# Side-chain swaps in an antibody Fv against ThiS

The target is the thiamine biosynthesis protein ThiS from Alteromonas.

Target sequence: MPMSHINISLNGEQANCAPNTSVLAFLTAQGVIQDISQDGTAVAKNGSILAKPLWGDSHLQHNDKLDVFTLVAGG

Starting Fv, numbered sequentially along each chain: VH: QVQLQQSGPRLVRPSQTLSLTCAISGDSVSSSGSSWSWIRQSPSRGLEWLGRTLYLNRWFNYYAVSVKSRITVNPDTSRNQFTLQLNSVTPEDTALYYCARSGFSDSEFGTFDYWGQGTLVTVSS VL: QSALTQPASVSGSPGQSITISCTGTSSDVERLYLVSWYQQHPDKAPKVLLYDVSKRPSGVSSRFSGSKSGNTASLTISGLQAEDQADYHCSSVALDESVVFGGGTKLTVL

Structure prediction before any mutation:
């Protein structure tokens, strides 16, 4: 959508956000994270793991695929 | 103690596939706390990260743009190892190849704390 | 040519302090996320000295310290010793999530 929203997927389900929304802002708005210092959450964007320090500088584009995971033991 | 042991041929002809194996002891290739990369080193390019594989709830692979059309990194849980396949090699692919482990925490991602011994691969007729 | 620029060589005398720079020259790396430093002696694999700019793994001497300011990260070696003679590499995680290495710096101890 070139006007006021882009379409992305979050864990396989359709979602929308404004153009140029960062991954951090999006995950916060979706309630996926409550506190950016929270351990145990991993994010992949388009099949590649996105390290948490990069979430604020990684901006979503139309048709991006986000996968969010809870890390277990060893993470 | 984590150890990475490399194996594979040292001479590959142009247009063939370079295949290398990295056997892991002291950790699991499917451990959610680790990711597994291939890195190469040459005088002209220095150290160059090629790609990685890691397991969370499924396998995730990611490859450097410069090689992504030719590279595959495959985990093998039954042998606790991972492989590099680089297709259609040219003399520019001549390099010392390393496998390496990176931790997965927020501060350790992209930091390679254990390295294999290195395999010098020459691509020549 | 790497998007992380290091000086090709530096030198120092035993006991001195030296600093090696690592400068991000593209928008993809200029933020210097997750900078690591590696020491590499001849015919050996690199060994991590620092990660996340300034953190030191267990077993690495406190003579090695790191910092960053703007688009430049720095490795400082204090109390220079003969065994510090080696190649030094920086790395950073780029915005496209790849890992980028600097071109490397040869340290000579005179």
């Amino acid at each position: 959508m070139p006007m006021s929203h882009i379409n992305i997927s979050l864990n396989g389900e359709q979602a929308n956000c404004a153009p140029n929304t960062s991954v951090l802002a999006f995950l916060t708005a979706q309630g996926v994270i409550q506190d950016i210092s929270q351990d145990g959450t991993a994010v992949a964007k388009n099949g590649s793991i996105l390290a948490k320090p990069l979430w604020g500088d990684s901006h979503l584009q139309h048709n991006d695929k986000l996968d969010v995971f809870t890390l277990v033991a060893g993470g | 103690q984590v150890q990475l042991q490399q194996s594979g041929p040292r001479l590959v002809r142009p247009s063939q596939t370079l295949s290398l194996t990295c056997a892991i002891s002291g950790d699991s290739v499917s451990s959610s706390g680790s990711s597994w990369s291939w890195i190469r080193q040459s005088p002209s390019r220095g150290l160059e990260w090629l790609g990685r594989t890691l397991y969370l709830n499924r396998w995730f692979n990611y490859y450097a743009v410069s090689v992504k059309s030719r590279i595959t990194v495959n985990p093998d849980t039954s042998r606790n190892q991972f492989t590099l396949q680089l297709n259609s090699v040219t003399p520019e692919d001549t390099a010392l190849y390393y496998c390496a482990r990176s931790g997965f925490s927020d501060s350790e991602f992209g930091t390679f704390d254990y390295w294999g011994q290195g395999t010098l691969v020459t691509v020549s007729s | 040519q790497s998007a992380l620029t290091q000086p090709a060589s530096v030198s120092g005398s035993p006991g001195q302090s030296i600093t090696i720079s690592c400068t991000g020259t593209s928008s993809d790396v200029e933020r210097l996320y997750l900078v690591s430093w590696y020491q590499q002696h001849p015919d050996k694999a690199p060994k991590v000295l620092l990660y996340d700019v300034s953190k030191r793994p267990s077993g690495v001497s406190s003579r090695f310290s790191g910092s960053k300011s703007g688009n430049t990260a720095s490795l400082t070696i204090s109390g220079l010793q003969a065994e510090d003679q080696a190649d030094y590499h920086c790395s950073s995680v780029a915005l496209d999530e790849s890992v980028v290495f600097g071109g490397g710096t040869k340290l000579t101890v005179l």

Nothing here is measured in a lab: the structures are computed, and each effect is judged from a prediction of the interface.

## Trial 1: VL E97D

The binder with VL E97D is predicted to match the starting design. In CDR-L3, Glu97 hydrogen-bonds to target Ser48 and lies against Ile49 and Leu50. The shorter aspartate keeps Leu50 and bonds to the target's Ala51 backbone instead, so either acid seems to suit this loop. The start remains the current lead.

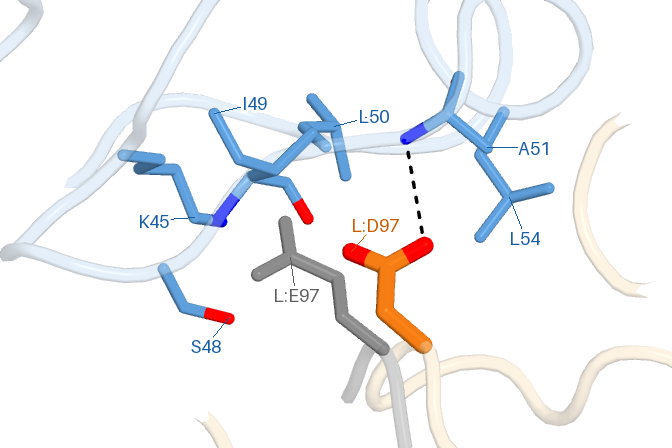
VL E97D, with the old side chain gray, the new one orange, and target residues including Ser48, Leu50 and Ala51 blue. Each close-up shows one of several predicted models, with close polar atoms joined by dashes; the text follows the consensus of the predictions, so the two can differ.

## Trial 2: VH S32R and VH F109P

When VH S32R and F109P are introduced, predicted binding holds steady. In CDR-H1, position 32 trades a hydrogen bond to the target's Val72 backbone for one to the Thr70 backbone. In CDR-H3, proline keeps the phenylalanine's contact with target Ala51 but loses Ile49. Neither swap is kept.

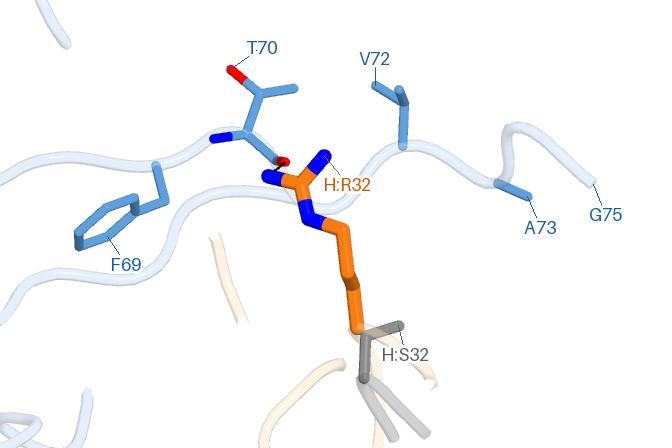
VH S32R near target Phe69, Thr70 and Val72.

## Trial 3: VH F104S

In the VH F104S variant, modelled recognition of the target is intact. Phe104 of CDR-H3 covers target Ala42, Ile49 and Leu71, whereas serine makes no lasting contact. VH Leu56 picks up target Ile49, which may compensate, although VH Phe60 leaves target Gly47. The current lead is unchanged.

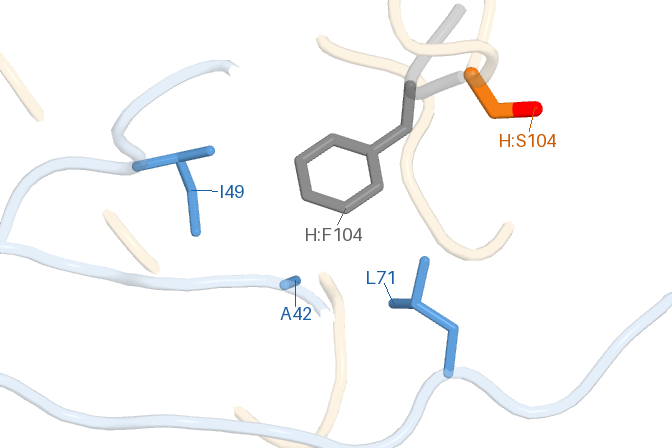
VH F104S beside target Ala42, Ile49 and Leu71.

## Trial 4: VL E97F

Carrying VL E97F, the binder is expected to form a weaker interaction than the current lead. The variant cannot be placed reliably on the target, so its contacts are unknown. A phenyl ring cannot make the hydrogen bonds that either acid offers the target's Ser48 to Ala51 stretch, a plausible cause. Glutamate stays.

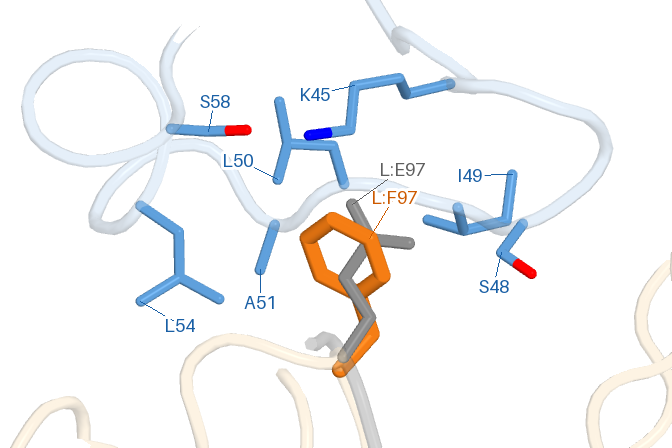
VL E97F with target Ser48, Ile49, Leu50 and Leu54.

## Trial 5: VH N57R and VH S105Y

The prediction places VH N57R with S105Y above the current lead. In CDR-H2, Arg57 rests on target Phe69, as asparagine does. In CDR-H3, Ser105 only grazes target Gly75, while tyrosine lies against Leu71. That added packing may help, though VH Phe104 loses target Ala42 and Ile49, and VH Asp106 stops packing against target Lys52. Neither swap can be credited alone, and both go forward.

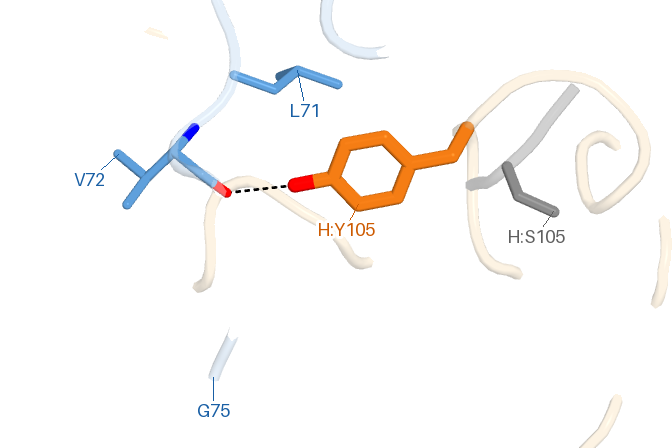
VH S105Y near target Leu71, Val72 and Gly75.

## Trial 6: VH F109M

Under VH F109M, the computed interface becomes neither stronger nor weaker. Phenylalanine touches target Ala51 in the current lead, and methionine touches Ile49 instead. The binder also sits differently on the target, so this is more than a local exchange. The swap is dropped.

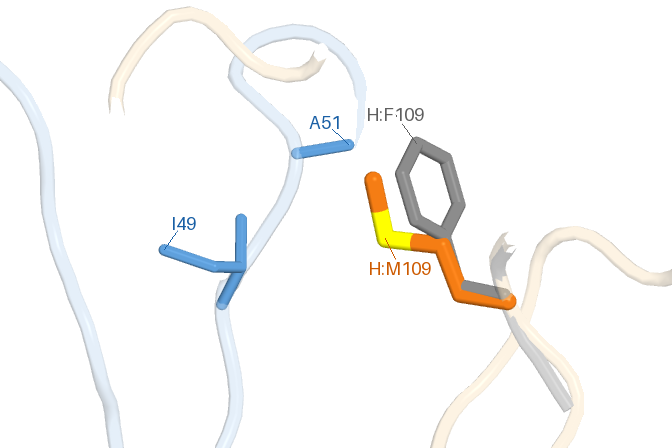
VH F109M near target Ile49 and Ala51, with the old binder laid onto the new pose.

## Trial 7: VH F109I and VL E97F

The binder with VH F109I and VL E97F is predicted to underperform the current lead by a wide margin. The old residues contact target Ala51 and Leu50, respectively, and no trustworthy model shows the new ones. VL E97F is the likelier cause, being unfavorable alone, but the isoleucine may contribute. Both are discarded.

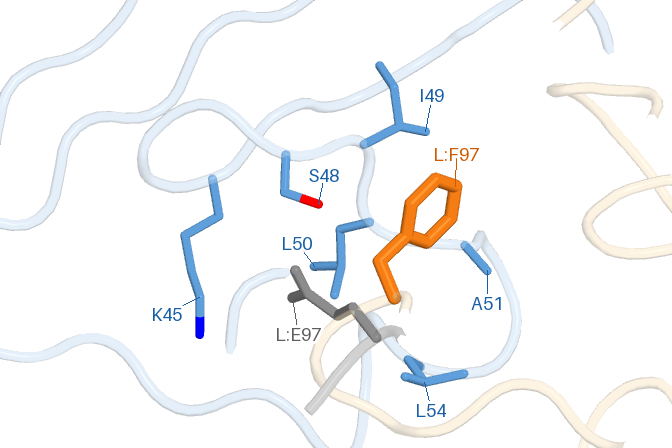
VL E97F near target Ser48, Ile49 and Leu50, with the variant laid onto the earlier design's pose.

## Trial 8: VH D106H

When VH D106H enters the current lead, predicted binding holds steady. Asp106 of CDR-H3 forms a salt bridge with target Lys52 but also sits near the target's negative Asp39. Histidine simply leans on that lysine. Losing an attraction and a repulsion together may roughly cancel. Aspartate is retained.

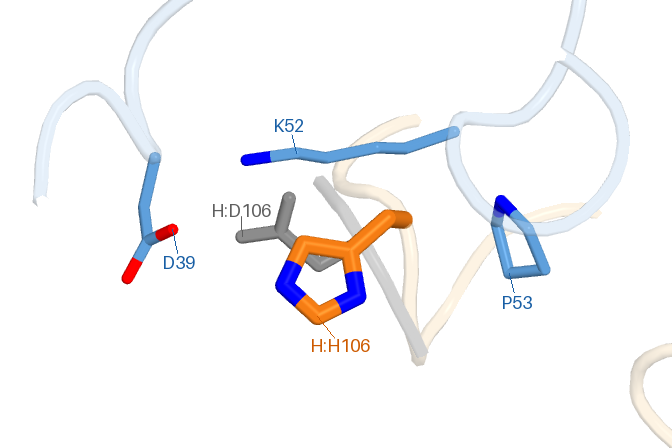
VH D106H with target Asp39, Lys52 and Pro53.

## Trial 9: VH L56Q and VH D106L

With VH L56Q and D106L, modelled recognition is far poorer, and the complex has no dependable geometry. Glutamine puts a polar amide where CDR-H2's Leu56 meets target Phe69, and leucine at VH 106 cannot form the bridge to target Lys52. Since histidine gives up that bridge harmlessly, I suspect position 56, though the pair cannot prove it. Neither is kept.

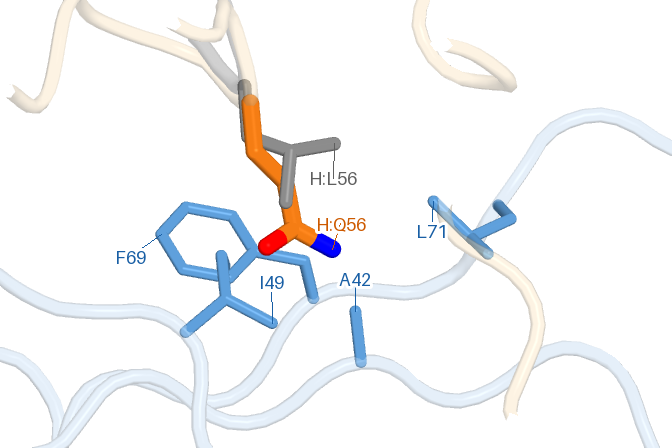
VH L56Q near target Ile49, Phe69 and Leu71, with the variant laid onto the earlier design's pose.

## Trial 10: VH Y105L

Carrying VH Y105L, the binder is expected to interact more strongly than the current lead. Tyrosine's packing against target Leu71 gives way to a main-chain hydrogen bond between VH Leu105 and target Lys52. VH Arg57 also gains a bond to the target's Thr70 backbone. Neither bond involves the leucine side chain, which perhaps just lets the loop settle better. The swap is adopted.

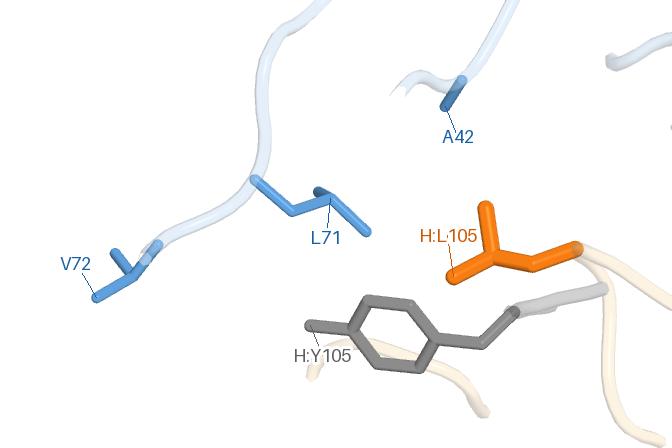
VH Y105L near target Ala42, Leu71 and Val72.

## Trial 11: VH R58G and VL E97P

The prediction puts VH R58G with VL E97P far below the current lead. Glycine removes the salt bridge from CDR-H2's Arg58 to target Asp67 and offers no stable contact in return. Proline at VL 97 keeps target Leu50 but loses the hydrogen bond to Ser48. Either polar loss could matter, as could altered backbone flexibility. Both are rejected.

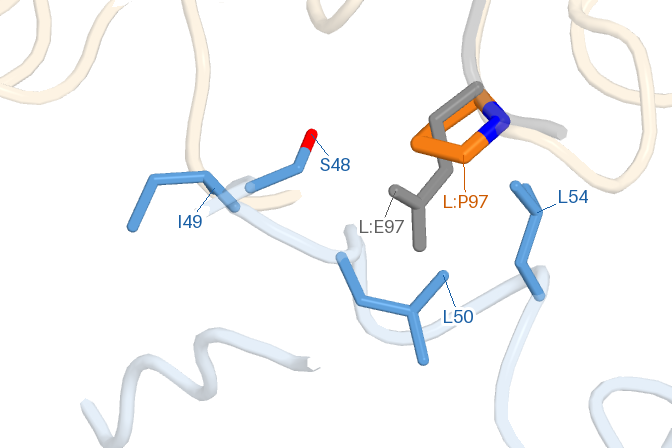
VL E97P beside target Ser48, Ile49, Leu50 and Leu54.

## Trial 12: VH R58S and VH D106E

Under VH R58S and D106E, the computed interface becomes weaker. Serine also gives up the bridge to target Asp67. VH Asp106 by now only brushes the target, and the longer glutamate restores a bridge to target Lys52 while approaching the like charge of Asp39. With the previous trial, this suggests that VH Arg58 matters, though neither isolates it. The current lead stands.

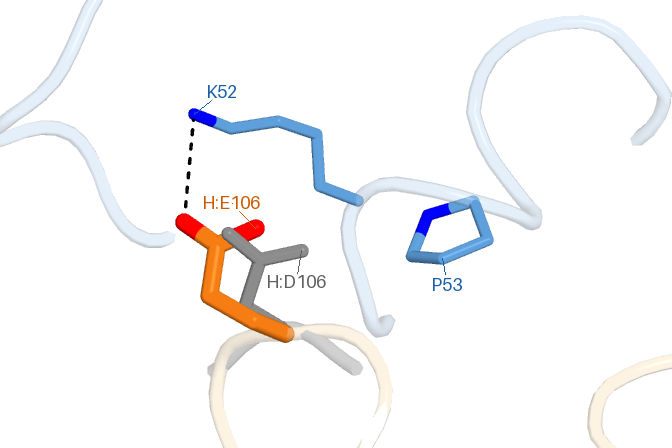
VH D106E with target Lys52 and Pro53.

## Trial 13: VH L54Y and VL E97V

The binder with VH L54Y and VL E97V is predicted to fall far short of the current lead. Tyrosine may crowd the spot where CDR-H2's Leu54 meets target Ile49, and valine cannot reproduce glutamate's hydrogen bond to target Ser48. Without a reliable placement, both explanations remain guesses. Neither swap goes forward.

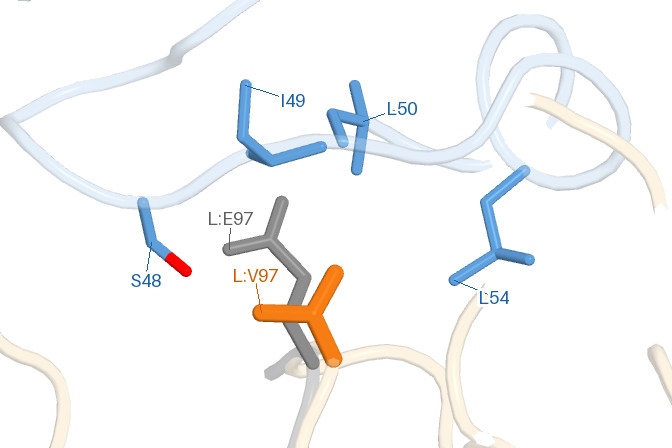
VL E97V with target Ser48, Ile49, Leu50 and Leu54.

## Trial 14: VL A94T

When VL A94T is introduced, predicted binding improves. Alanine and threonine alike only skim target Leu54, but the CDR-L3 neighbor Leu95 now packs against that helical residue. The branched threonine may act indirectly, shaping the loop so that the two leucines meet. It joins the current lead.

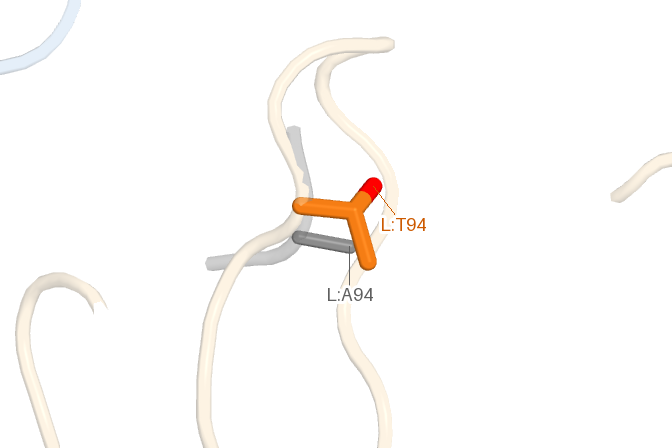
VL A94T, with no target residue close enough to be drawn.

## Trial 15: VH R57K

In the VH R57K variant, modelled recognition is poorer. Lysine preserves the positive charge and the contact with target Phe69, but lacks arginine's hydrogen bond to the Thr70 backbone. That is the visible difference, though one comparison cannot establish that the position needs this bond. Lysine is not kept.

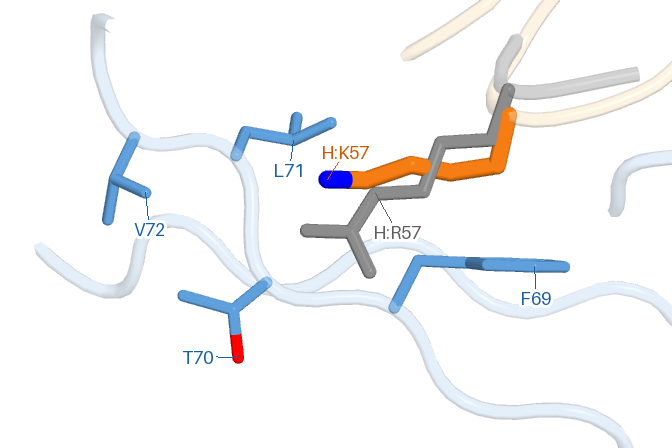
VH R57K beside target Phe69, Thr70 and Leu71.

## Trial 16: VL R31Y

Carrying VL R31Y, the binder is expected to interact far more weakly than the current lead. Arg31 of CDR-L1 forms a salt bridge with target Asp57, whereas the uncharged tyrosine finds no consistent partner. As a lone swap, this is good evidence that the charge pair matters. Arginine stays.

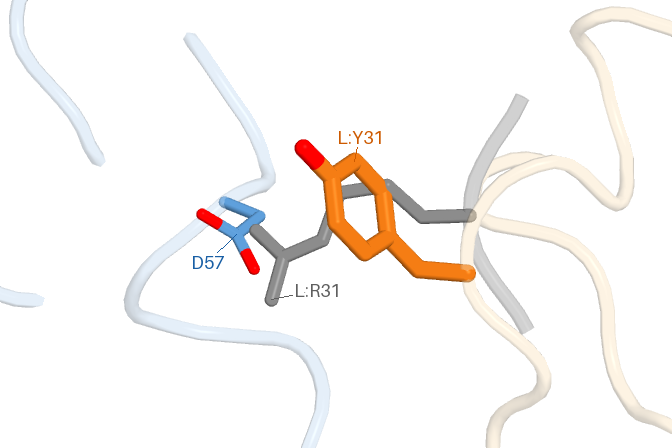
VL R31Y with target Asp57.

## Trial 17: VH R57E and VH F109S

The prediction ranks VH R57E with F109S above the current lead. Glutamate still lies against target Phe69 but loses the Thr70 bond, and serine only grazes target Ala51, where phenylalanine packs. These contacts do not explain the gain, and neither swap can claim it alone. They do show that the bond is dispensable here, so its loss is an incomplete explanation for lysine's result. Both swaps are adopted.

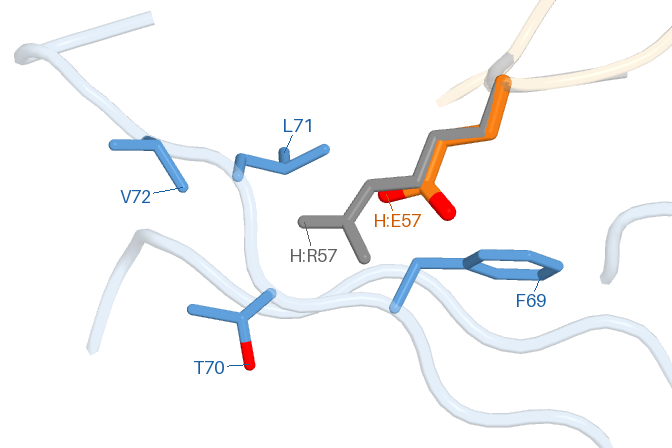
VH R57E beside target Phe69, Thr70 and Leu71.

## Trial 18: VH L56I and VL L95E

Under VH L56I and VL L95E, the computed interface becomes much weaker. Isoleucine keeps target Phe69 and adds Leu71. VL Leu95 nestles against target Leu54, Asp57 and Ser58, whereas glutamate scarcely reaches Leu54. New packing of VH Leu105 against target Ala42 and VL Leu34 against target Leu54 does not compensate. Replacing a hydrophobic contact with an acid near target Asp57 seems the likelier problem, though it is not tested alone. Both are dropped.

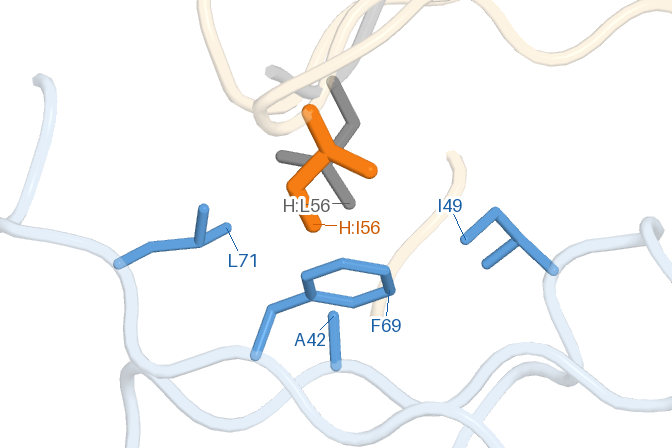
VH L56I among target Ala42, Ile49, Phe69 and Leu71.

## The final design: VH N57E, S105L and F109S with VL A94T

The best design is the one from trial 17, which is predicted to bind far better than the start and has a confidently modelled interface.

Final sequence: VH: QVQLQQSGPRLVRPSQTLSLTCAISGDSVSSSGSSWSWIRQSPSRGLEWLGRTLYLERWFNYYAVSVKSRITVNPDTSRNQFTLQLNSVTPEDTALYYCARSGFLDSESGTFDYWGQGTLVTVSS VL: QSALTQPASVSGSPGQSITISCTGTSSDVERLYLVSWYQQHPDKAPKVLLYDVSKRPSGVSSRFSGSKSGNTASLTISGLQAEDQADYHCSSVTLDESVVFGGGTKLTVL

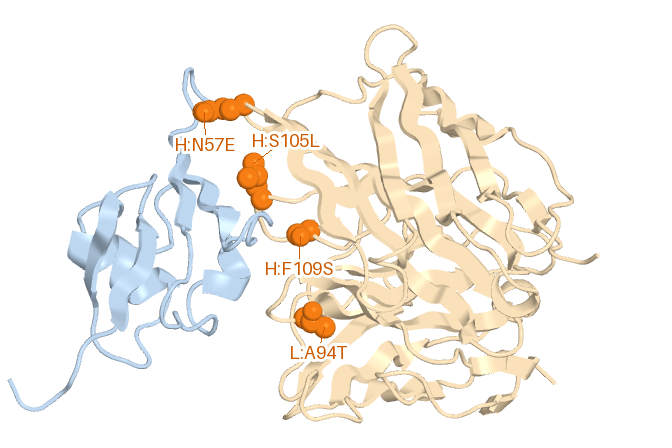
The whole final complex, with the target pale blue, the binder pale orange, and side chains that differ from the start as orange spheres.

## What ThiS wants from a binder

The predictions favor hydrophobic cover over two patches. VH Leu54, Leu56 and Phe60 gather around target Ile49 and the strand residue Phe69, while VL Tyr33, Leu34 and Leu95 cover the target's helical Pro53 and Leu54. Variants with tyrosine at VH 54, glutamine at VH 56 or glutamate at VL 95 fare much worse, although each carries a second swap.

Around those patches, the predictions favor arginine at VL 31 for target Asp57 and, on less direct evidence, arginine at VH 58 for target Asp67. VL 97 does best as an acid beside the target's Ser48 loop. Every variant with a nonpolar residue there loses ground, so such side chains are best avoided.

Leucine at VH 105 and threonine at VL 94 each improve predicted binding alone, probably by positioning their loops. VH 57 contacts target Phe69 in every form tried and follows no simple charge rule. VH 104, 106 and 109 tolerate quite different side chains, so the predictions leave most room for change there, provided the hydrophobic patches and the polar contacts around them are preserved.